The surface this binder covers, on a pyridoxal phosphate-dependent enzyme from Bacillales, is made of strands and their neighbouring loops. A hydrophobic, partly aromatic patch lies beside a charged region of lysines, glutamates and an arginine.

The target sequence is: MERYITRGIANYLPAMLQQQLWKLVAQRENEQFKELEEIDYFHIFQFNMHNSQLYIKHKQERPEYVKIHKANYSKAININKVYIIREDDVDLSYYVMLLPEEY

The starting binder is an antibody Fv: VH: QVQLQQSGPRLVRPSQTLSLTCAISGDSLSKPLSKHSWIRQSPSRGLEWLGRTLNLLGWYNDYAVSVKSRITVNPDTSRNQFTLQLNSVTPEDTALYYCARRVEGPDDNDDLTEYWGQGTLVTVSS VL: QSALTQPASVSGSPGQSITISCTGTSSDIRNLELLSWYQQHPDKAPKVLLYEVSIRPSGVSSRFSGSKSGNTASLTISGLQAEDQADYHCSSYTKNGEEVFGGGTKLTVL

Folding the sequences together gives this model.
């Protein structure tokens, strides 16, 4: 399935974090598929620095889900939140990584 | 200053439909990721979540198993409100009914903003 | 059987710290990461004190703190004050997205 990023993501989110977020989406959607429930394709990622370690909070709202991960990136970033969502077109389904203000 | 104003009847006969409305002022019902819920409270059962409507690129409704066969929660974007309909009521549905709205706060640092209506005491009686 | 179990009542004196527990069963509520605490004064709607175990919304006193260990979450109120006398509810979500409340704990300030 095709994966896209917005200009805001390309400009402000390090590629290592982009790759990590894609892996987290794939892992979570695989878990959702195994449960045989409706799949929530709206992924929320929040970034927080704690004791010089960057953390990623992965959230969903249907059903409610939260999991915290250590980021594979050690520098400060200027982004607090990222969305990954699935878009369904007539002939194509694809994912977009975007900033909340781009939604 | 977001406010939730509840309206609806205070007395409903058994077997009829209980209908309540929650009007939102100061913010849009249609804010992405906003969650709008109905909760009731009685001395015998405490707080009970009944259901919600959620804006997640479209409106999704989820209901408590205990009332799922009788309940509908609907957004009304044109009036900036959401509603509860509970069919086939019995005296056991007598409770104080609340609406609630949960949104992410203006700060992206996980600041939760949750608003509750004033409550509507609904009595189901002959 | 309630999916979230709280003591029926707790009491403390002004200035003391108290803790209210909330225990999830293994059948429906195993992930307390989404646990919230509410304060409810008589004739008032509940108010969120904490969400996601320990996060305080803006405007909530730092006297309220939360933690979890295993299947039990705890609300701690330090520097107990008369206005803390209220009912306290925990809530969380089932795997199917149902919100569930505990039975509530009445706090009496002596």
């Amino acid at each position: 399935m095709e994966r896209y990023i917005t200009r805001g993501i390309a400009n402000y989110l390090p590629a290592m974090l982009q790759q990590q977020l894609w892996k987290l989406v794939a892992q979570r959607e695989n878990e959702q598929f195994k449960e045989l429930e409706e799949i929530d394709y709206f992924h929320i990622f929040q970034f927080n620095m704690h004791n010089s370690q960057l953390y990623i909070k992965h959230k969903q709202e249907r059903p409610e889900y939260v999991k915290i991960h250590k980021a594979n990136y050690s520098k400060a970033i200027n982004i607090n939140k990222v969305y990954i969502i699935r878009e369904d077109d007539v002939d194509l389904s694809y994912y977009v990584m975007l900033l909340p203000e781009e939604y | 200053q977001v406010q939730l104003q509840q309206s609806g009847p205070r007395l409903v006969r058994p077997s009829q439909t209980l209908s309540l409305t929650c009007a939102i002022s100061g913010d849009s019902l249609s804010k992405p990721l906003s969650k709008h819920s109905w909760i009731r409270q009685s001395p015998s059962r405490g707080l009970e979540w009944l259901g919600r409507t959620l804006n997640l690129l479209g409106w999704y409704n989820d209901y408590a198993v205990s009332v799922k066969s009788r309940i509908t929660v609907n957004p009304d974007t044109s009036r900036n409100q959401f509603t509860l309909q509970l069919n086939s009521v019995t005296p056991e549905d007598t409770a104080l009914y609340y609406c609630a709205r949960r949104v992410e706060g203006p700060d992206d640092n996980d600041d939760l903003t949750e608003y509750w209506g004033q409550g509507t005491l609904v009595t189901v009686s002959s | 059987q309630s999916a979230l179990t709280q003591p029926a009542s707790v009491s403390g004196s002004p200035g003391q710290s108290i803790t209210i527990s909330c225990t999830g069963t293994s059948s429906d509520i195993r992930n307390l990461e989404l646990l919230s605490w509410y304060q409810q004064h008589p004739d008032k709607a509940p108010k969120v004190l904490l969400y996601e175990v320990s996060i305080r919304p803006s405007g909530v006193s730092s006297r309220f703190s939360g933690s979890k260990s295993g299947n039990t979450a705890s609300l701690t109120i330090s520097g107990l004050q008369a206005e803390d006398q209220a009912d306290y509810h925990c809530s969380s979500y089932t795997k199917n997205g149902e919100e569930v409340f505990g039975g509530g704990t009445k706090l009496t300030v002596l």

Binder residues carry H: or L: for the heavy or light chain, each numbered sequentially, and target residues have no prefix. All structures and binding changes here are computed predictions, not measurements.

We begin with D to I at position H:108, in CDR-H3, where the aspartate grazes N80 and K81. The variant is predicted to perform on par with the starting design, which remains the running best. Isoleucine rests against N80, apparently to little benefit.

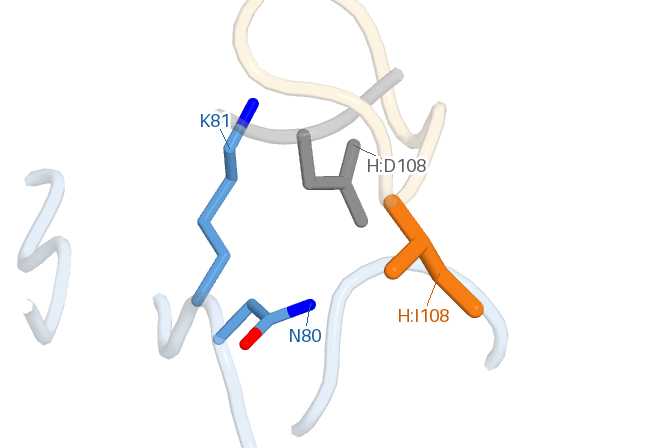
D to I at H:108, with the old side chain gray, the new one orange, and target residues N80 and K81 blue. Only one of the repeated predictions is pictured each time, with dashes for its possible hydrogen bonds; a bond that most other predictions lack is treated as absent in the text.

Next is G to Y at position L:97, a CDR-L3 glycine that brushes P63 and E64. Following this edit, predicted binding is reduced. Tyrosine hydrogen-bonds to E38 and lies against R62 and P63, while H:E104 reaches I44. These added contacts do not explain the loss.

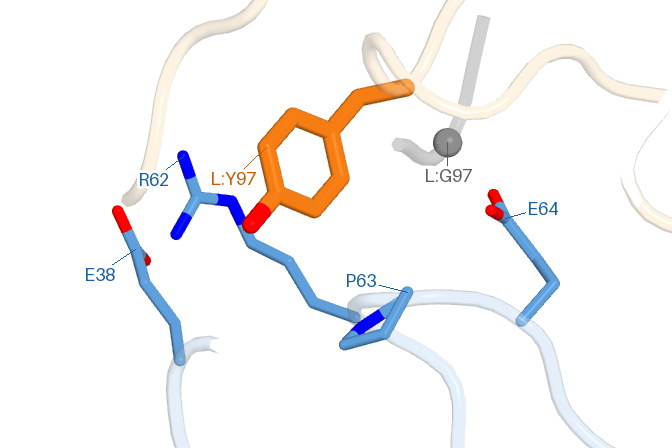
G to Y at L:97, with E38, R62, P63 and E64.

N to Q at position H:109 lengthens a CDR-H3 amide in light contact with N80. Modelled binding is about the same. Glutamine finds no lasting partner, and H:R52 moves away from R62; neither change seems to matter much.

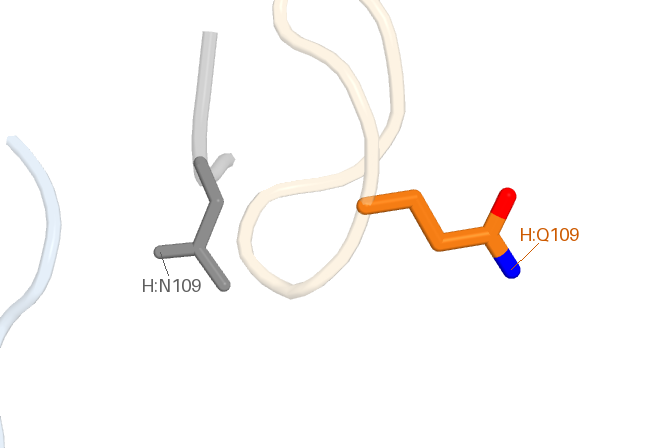
N to Q at H:109, with the old binder overlaid on the new pose.

D to E at position H:110 comes with E to L at position L:52. The aspartate skims Q46, N48 and K57, while the CDR-L2 glutamate forms salt bridges with K57 and K59. This variant is predicted to perform far worse than the running best. H:E110 hydrogen-bonds to N48 and L:L52 meets V66, but H:P32 loses Y103 and H:L54 loses E61. Removing the lysines' acidic partner is a likely cause, though neither edit is tested alone.

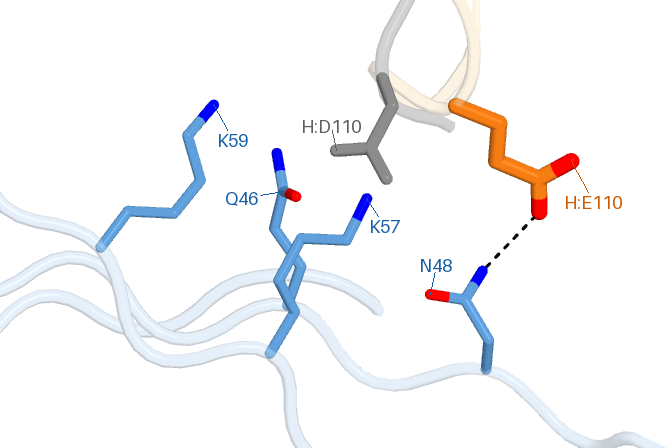
D to E at H:110, with Q46, N48, K57 and K59.

P to L at position H:32 replaces a CDR-H1 proline resting on Y103. Predicted binding is enhanced, and this becomes the running best. Leucine keeps Y103 and adds F42, so its longer nonpolar side chain probably covers the aromatic patch more fully.

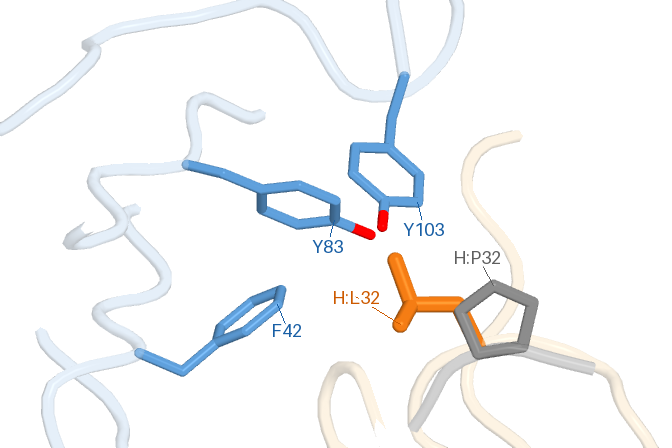
P to L at H:32, with F42, Y83 and Y103.

Now take L to W at position H:33 with G to R at position L:97. The leucine sits against F42, I44 and Y83, and the glycine brushes P63 and E64. Computed binding is far weaker. The binder cannot be placed reliably, so its new contacts are unknown. Tryptophan may be too large for the patch, but arginine may also hurt, as tyrosine does at L:97.

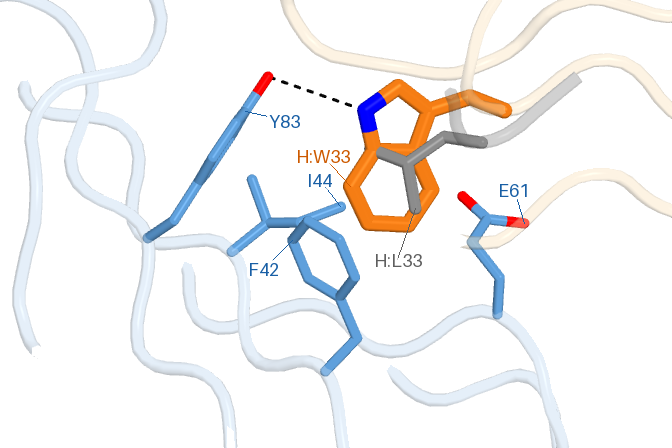
L to W at H:33, with F42, I44, E61 and Y83.

L to M at position H:56 is paired with L to Y at position L:34. The first leucine, in CDR-H2, touches F42; the second, in CDR-L1, touches E64 and V66. The variant is predicted to perform far worse than the running best. Methionine adds D40 and R62, tyrosine adds K59 and a hydrogen bond to E61, and L:R30 reaches E37 and Y65. The ring may crowd the charged region, but the two edits cannot be separated.

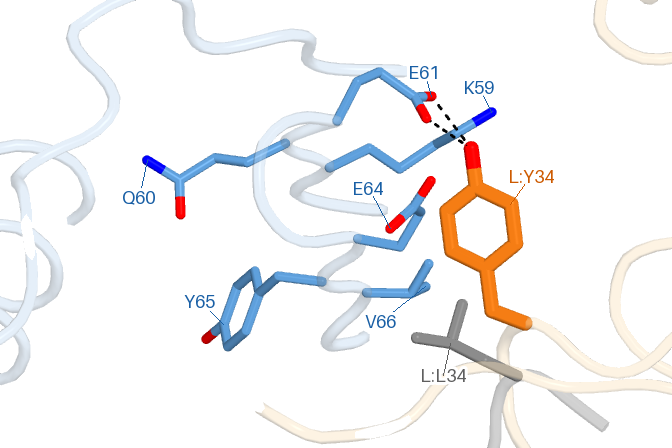
L to Y at L:34, with K59, Q60, E61, E64, Y65 and V66.

E to W at position L:99 alters a CDR-L3 residue with no stable target contact. Predicted binding is essentially unaltered. Tryptophan also finds no partner, suggesting that this position lies outside the interface.

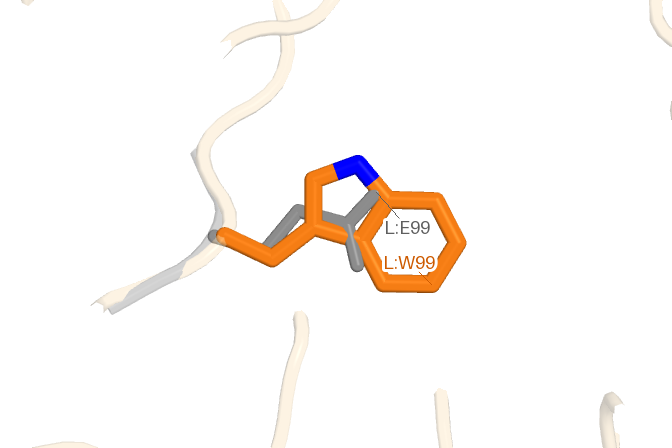
E to W at L:99.

R to G at position L:30 accompanies Y to D at position L:93. The arginine just reaches E35, and the CDR-L3 tyrosine lies against E64. Modelled binding after these edits is far weaker. Glycine makes no lasting contact, while aspartate puts a negative charge beside E64. H:R52 loses its salt bridge to E64, and H:E104 a hydrogen bond to Q46. Repulsion between the acids is a plausible cause, although the glycine may contribute.

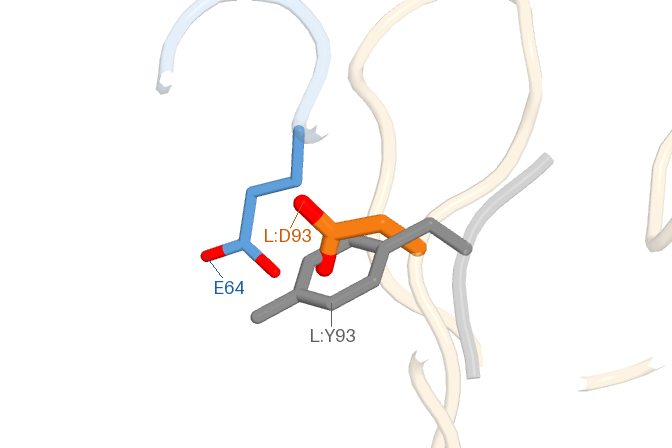
Y to D at L:93, with E64.

L to Q at position H:33 puts an amide where leucine meets F42, I44 and Y83. The variant is predicted to perform far worse than the running best. Glutamine keeps I44 and Y83 and hydrogen-bonds to E61, K81 and Y83, but loses F42. The salt bridge from H:D62 to R62 also goes. Hydrogen bonds seem a poor substitute for nonpolar cover here.

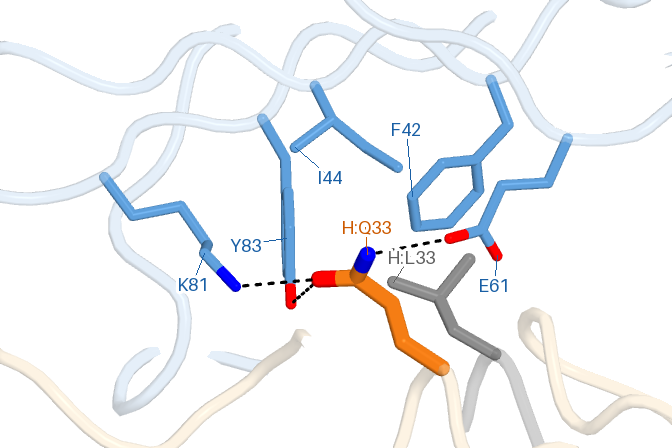
L to Q at H:33, with F42, I44, E61, K81 and Y83.

Consider N to P at position H:109. In the current running best, this asparagine touches Q46 and N80 and hydrogen-bonds to the backbones of F47 and N80. Following the edit, predicted binding is essentially unchanged. Proline trades those contacts for a backbone hydrogen bond to K81, so the amide appears dispensable.

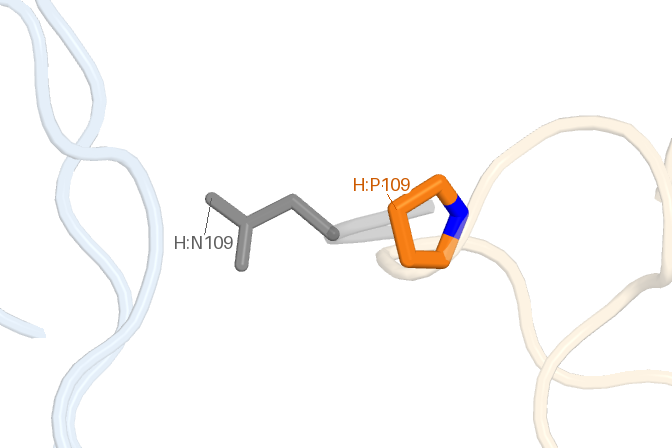
N to P at H:109, with the old binder overlaid on the new pose.

G to N at position H:105 comes with N to D at position L:31. The CDR-H3 glycine's backbone hydrogen-bonds to K81, while the CDR-L1 asparagine has no regular partner. Computed binding is stronger, and both edits enter the running best. H:N105 only grazes K81 and L:D31 stays unengaged, but H:R52 gains a hydrogen bond to the E61 backbone and H:L56 reaches R62. The benefit may be indirect, and neither edit can take sole credit.

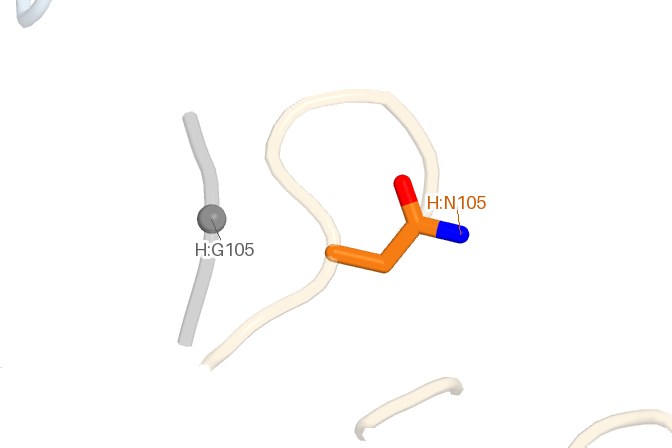
G to N at H:105.

L to K at position H:56 is combined with K to R at position L:95. The leucine now touches F42 and R62, and the lysine skims P63. The variant is predicted to perform on par with the running best. H:K56 keeps F42 and forms a salt bridge with D40 but sits near R62, so attraction and repulsion may cancel. L:R95 still only skims P63.

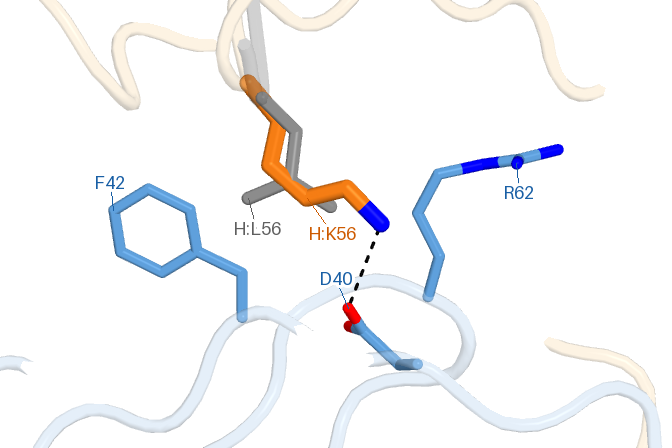
L to K at H:56, with D40, F42 and R62.

Y to E at position H:60 replaces a CDR-H2 ring lying against R62. Predicted binding is reduced. Glutamate keeps the contact and adds a salt bridge, and the H:N61 backbone also bonds to R62. Already paired with H:D62, this arginine may gain more from an aromatic face than from another acid.

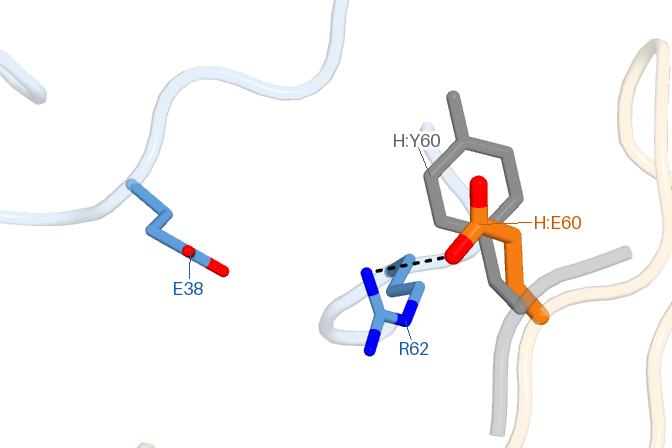
Y to E at H:60, with E38 and R62.

D to I at position H:107 changes a CDR-H3 aspartate that brushes N80. Modelled binding is about the same. Isoleucine grazes N80 and E101, H:D110 gains a salt bridge to K57, and H:L54 loses R62, shifts that may offset one another.

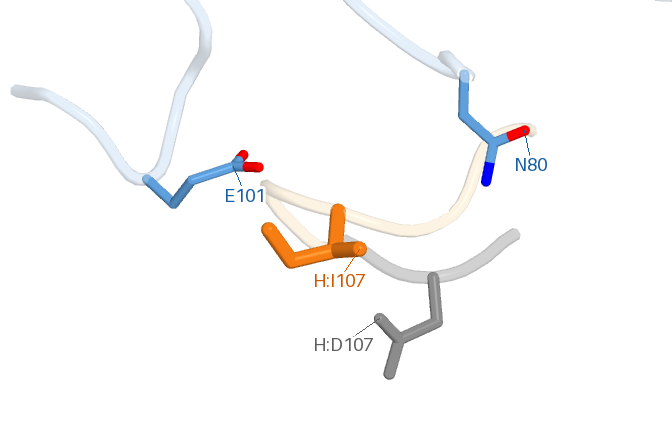
D to I at H:107, with N80 and E101.

L to G at position H:57 removes a CDR-H2 side chain that contacts F42, I85 and Y103. The variant is predicted to perform better than the running best and replaces it. Glycine retains only a glancing contact with Y103, and H:L54 loses R62. The contacts do not explain the gain; perhaps glycine relieves strain in the loop.

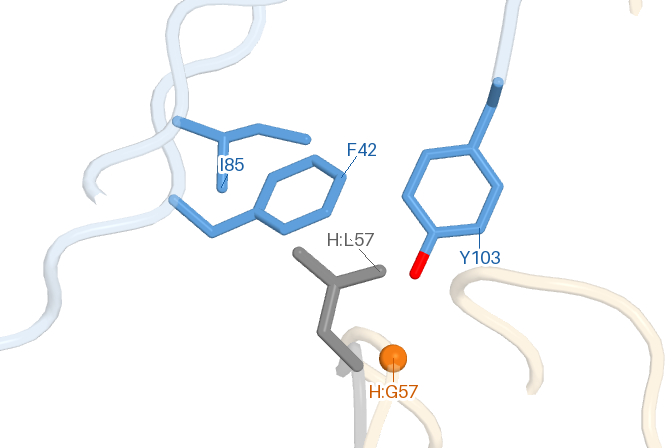
L to G at H:57, with F42, I85 and Y103.

Y to F at position L:93 takes the hydroxyl off the ring beside E64. Predicted binding is essentially unaltered. Phenylalanine keeps that contact and H:L54 regains R62, so the hydroxyl seems unnecessary.

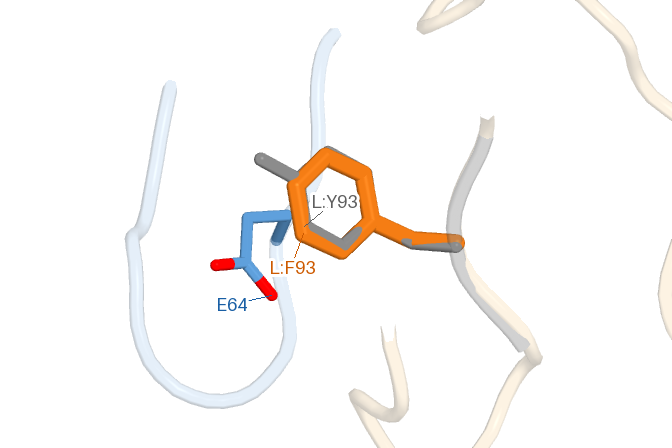
Y to F at L:93, with E64.

R to K at position L:30 exchanges an arginine that now has no persistent target contact. Computed binding is about the same. Lysine has none either, which probably explains the tolerance.

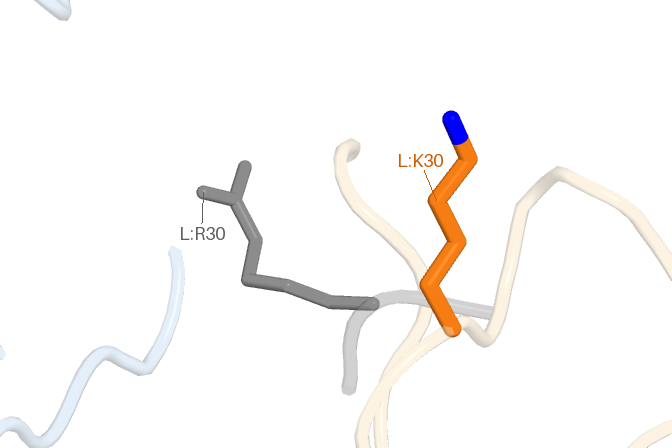
R to K at L:30, with the old binder overlaid on the new pose.

The overall best carries P to L at position H:32, L to G at position H:57, G to N at position H:105 and N to D at position L:31. It is predicted to bind far better than the start, with a confidently modelled interface.

Its sequence is: VH: QVQLQQSGPRLVRPSQTLSLTCAISGDSLSKLLSKHSWIRQSPSRGLEWLGRTLNLGGWYNDYAVSVKSRITVNPDTSRNQFTLQLNSVTPEDTALYYCARRVENPDDNDDLTEYWGQGTLVTVSS VL: QSALTQPASVSGSPGQSITISCTGTSSDIRDLELLSWYQQHPDKAPKVLLYEVSIRPSGVSSRFSGSKSGNTASLTISGLQAEDQADYHCSSYTKNGEEVFGGGTKLTVL

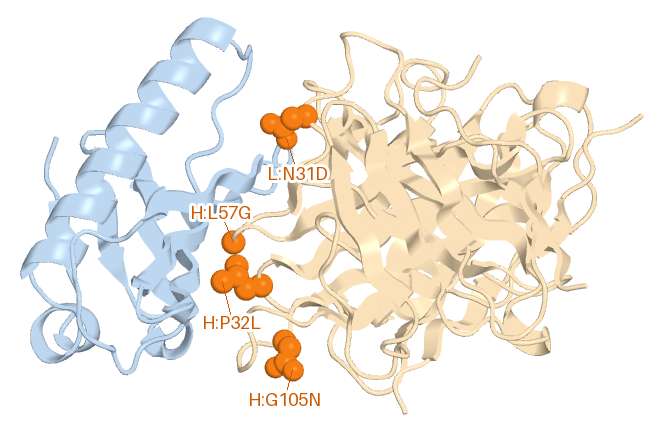
The final complex, with the target pale blue, the binder pale orange and side chains that differ from the start as orange spheres.

The predictions favor leucines at H:32 and H:33 to cover F42, I44, Y83 and Y103. Around that patch, the favored design matches charges: H:K35 with E61 and E64, H:R52 with E64, H:D62 with R62, H:E104 with K59 and K81, and L:E52 with K57 and K59. It keeps aromatic rings at H:60 against R62 and at L:93 against E64, along with leucine at L:34. Glycine at H:57 and the pairing of H:N105 with L:D31 are also favored, while H:107 to H:109 tolerate the substitutions tried.

The predictions argue against glutamine at H:33, glutamate at H:60 and tyrosine at L:97, even though each makes new polar contacts. Less certainly, because the evidence comes from paired edits, they favor avoiding large rings at H:33 and L:34, an acid at L:93, and loss of the negative charge at L:52.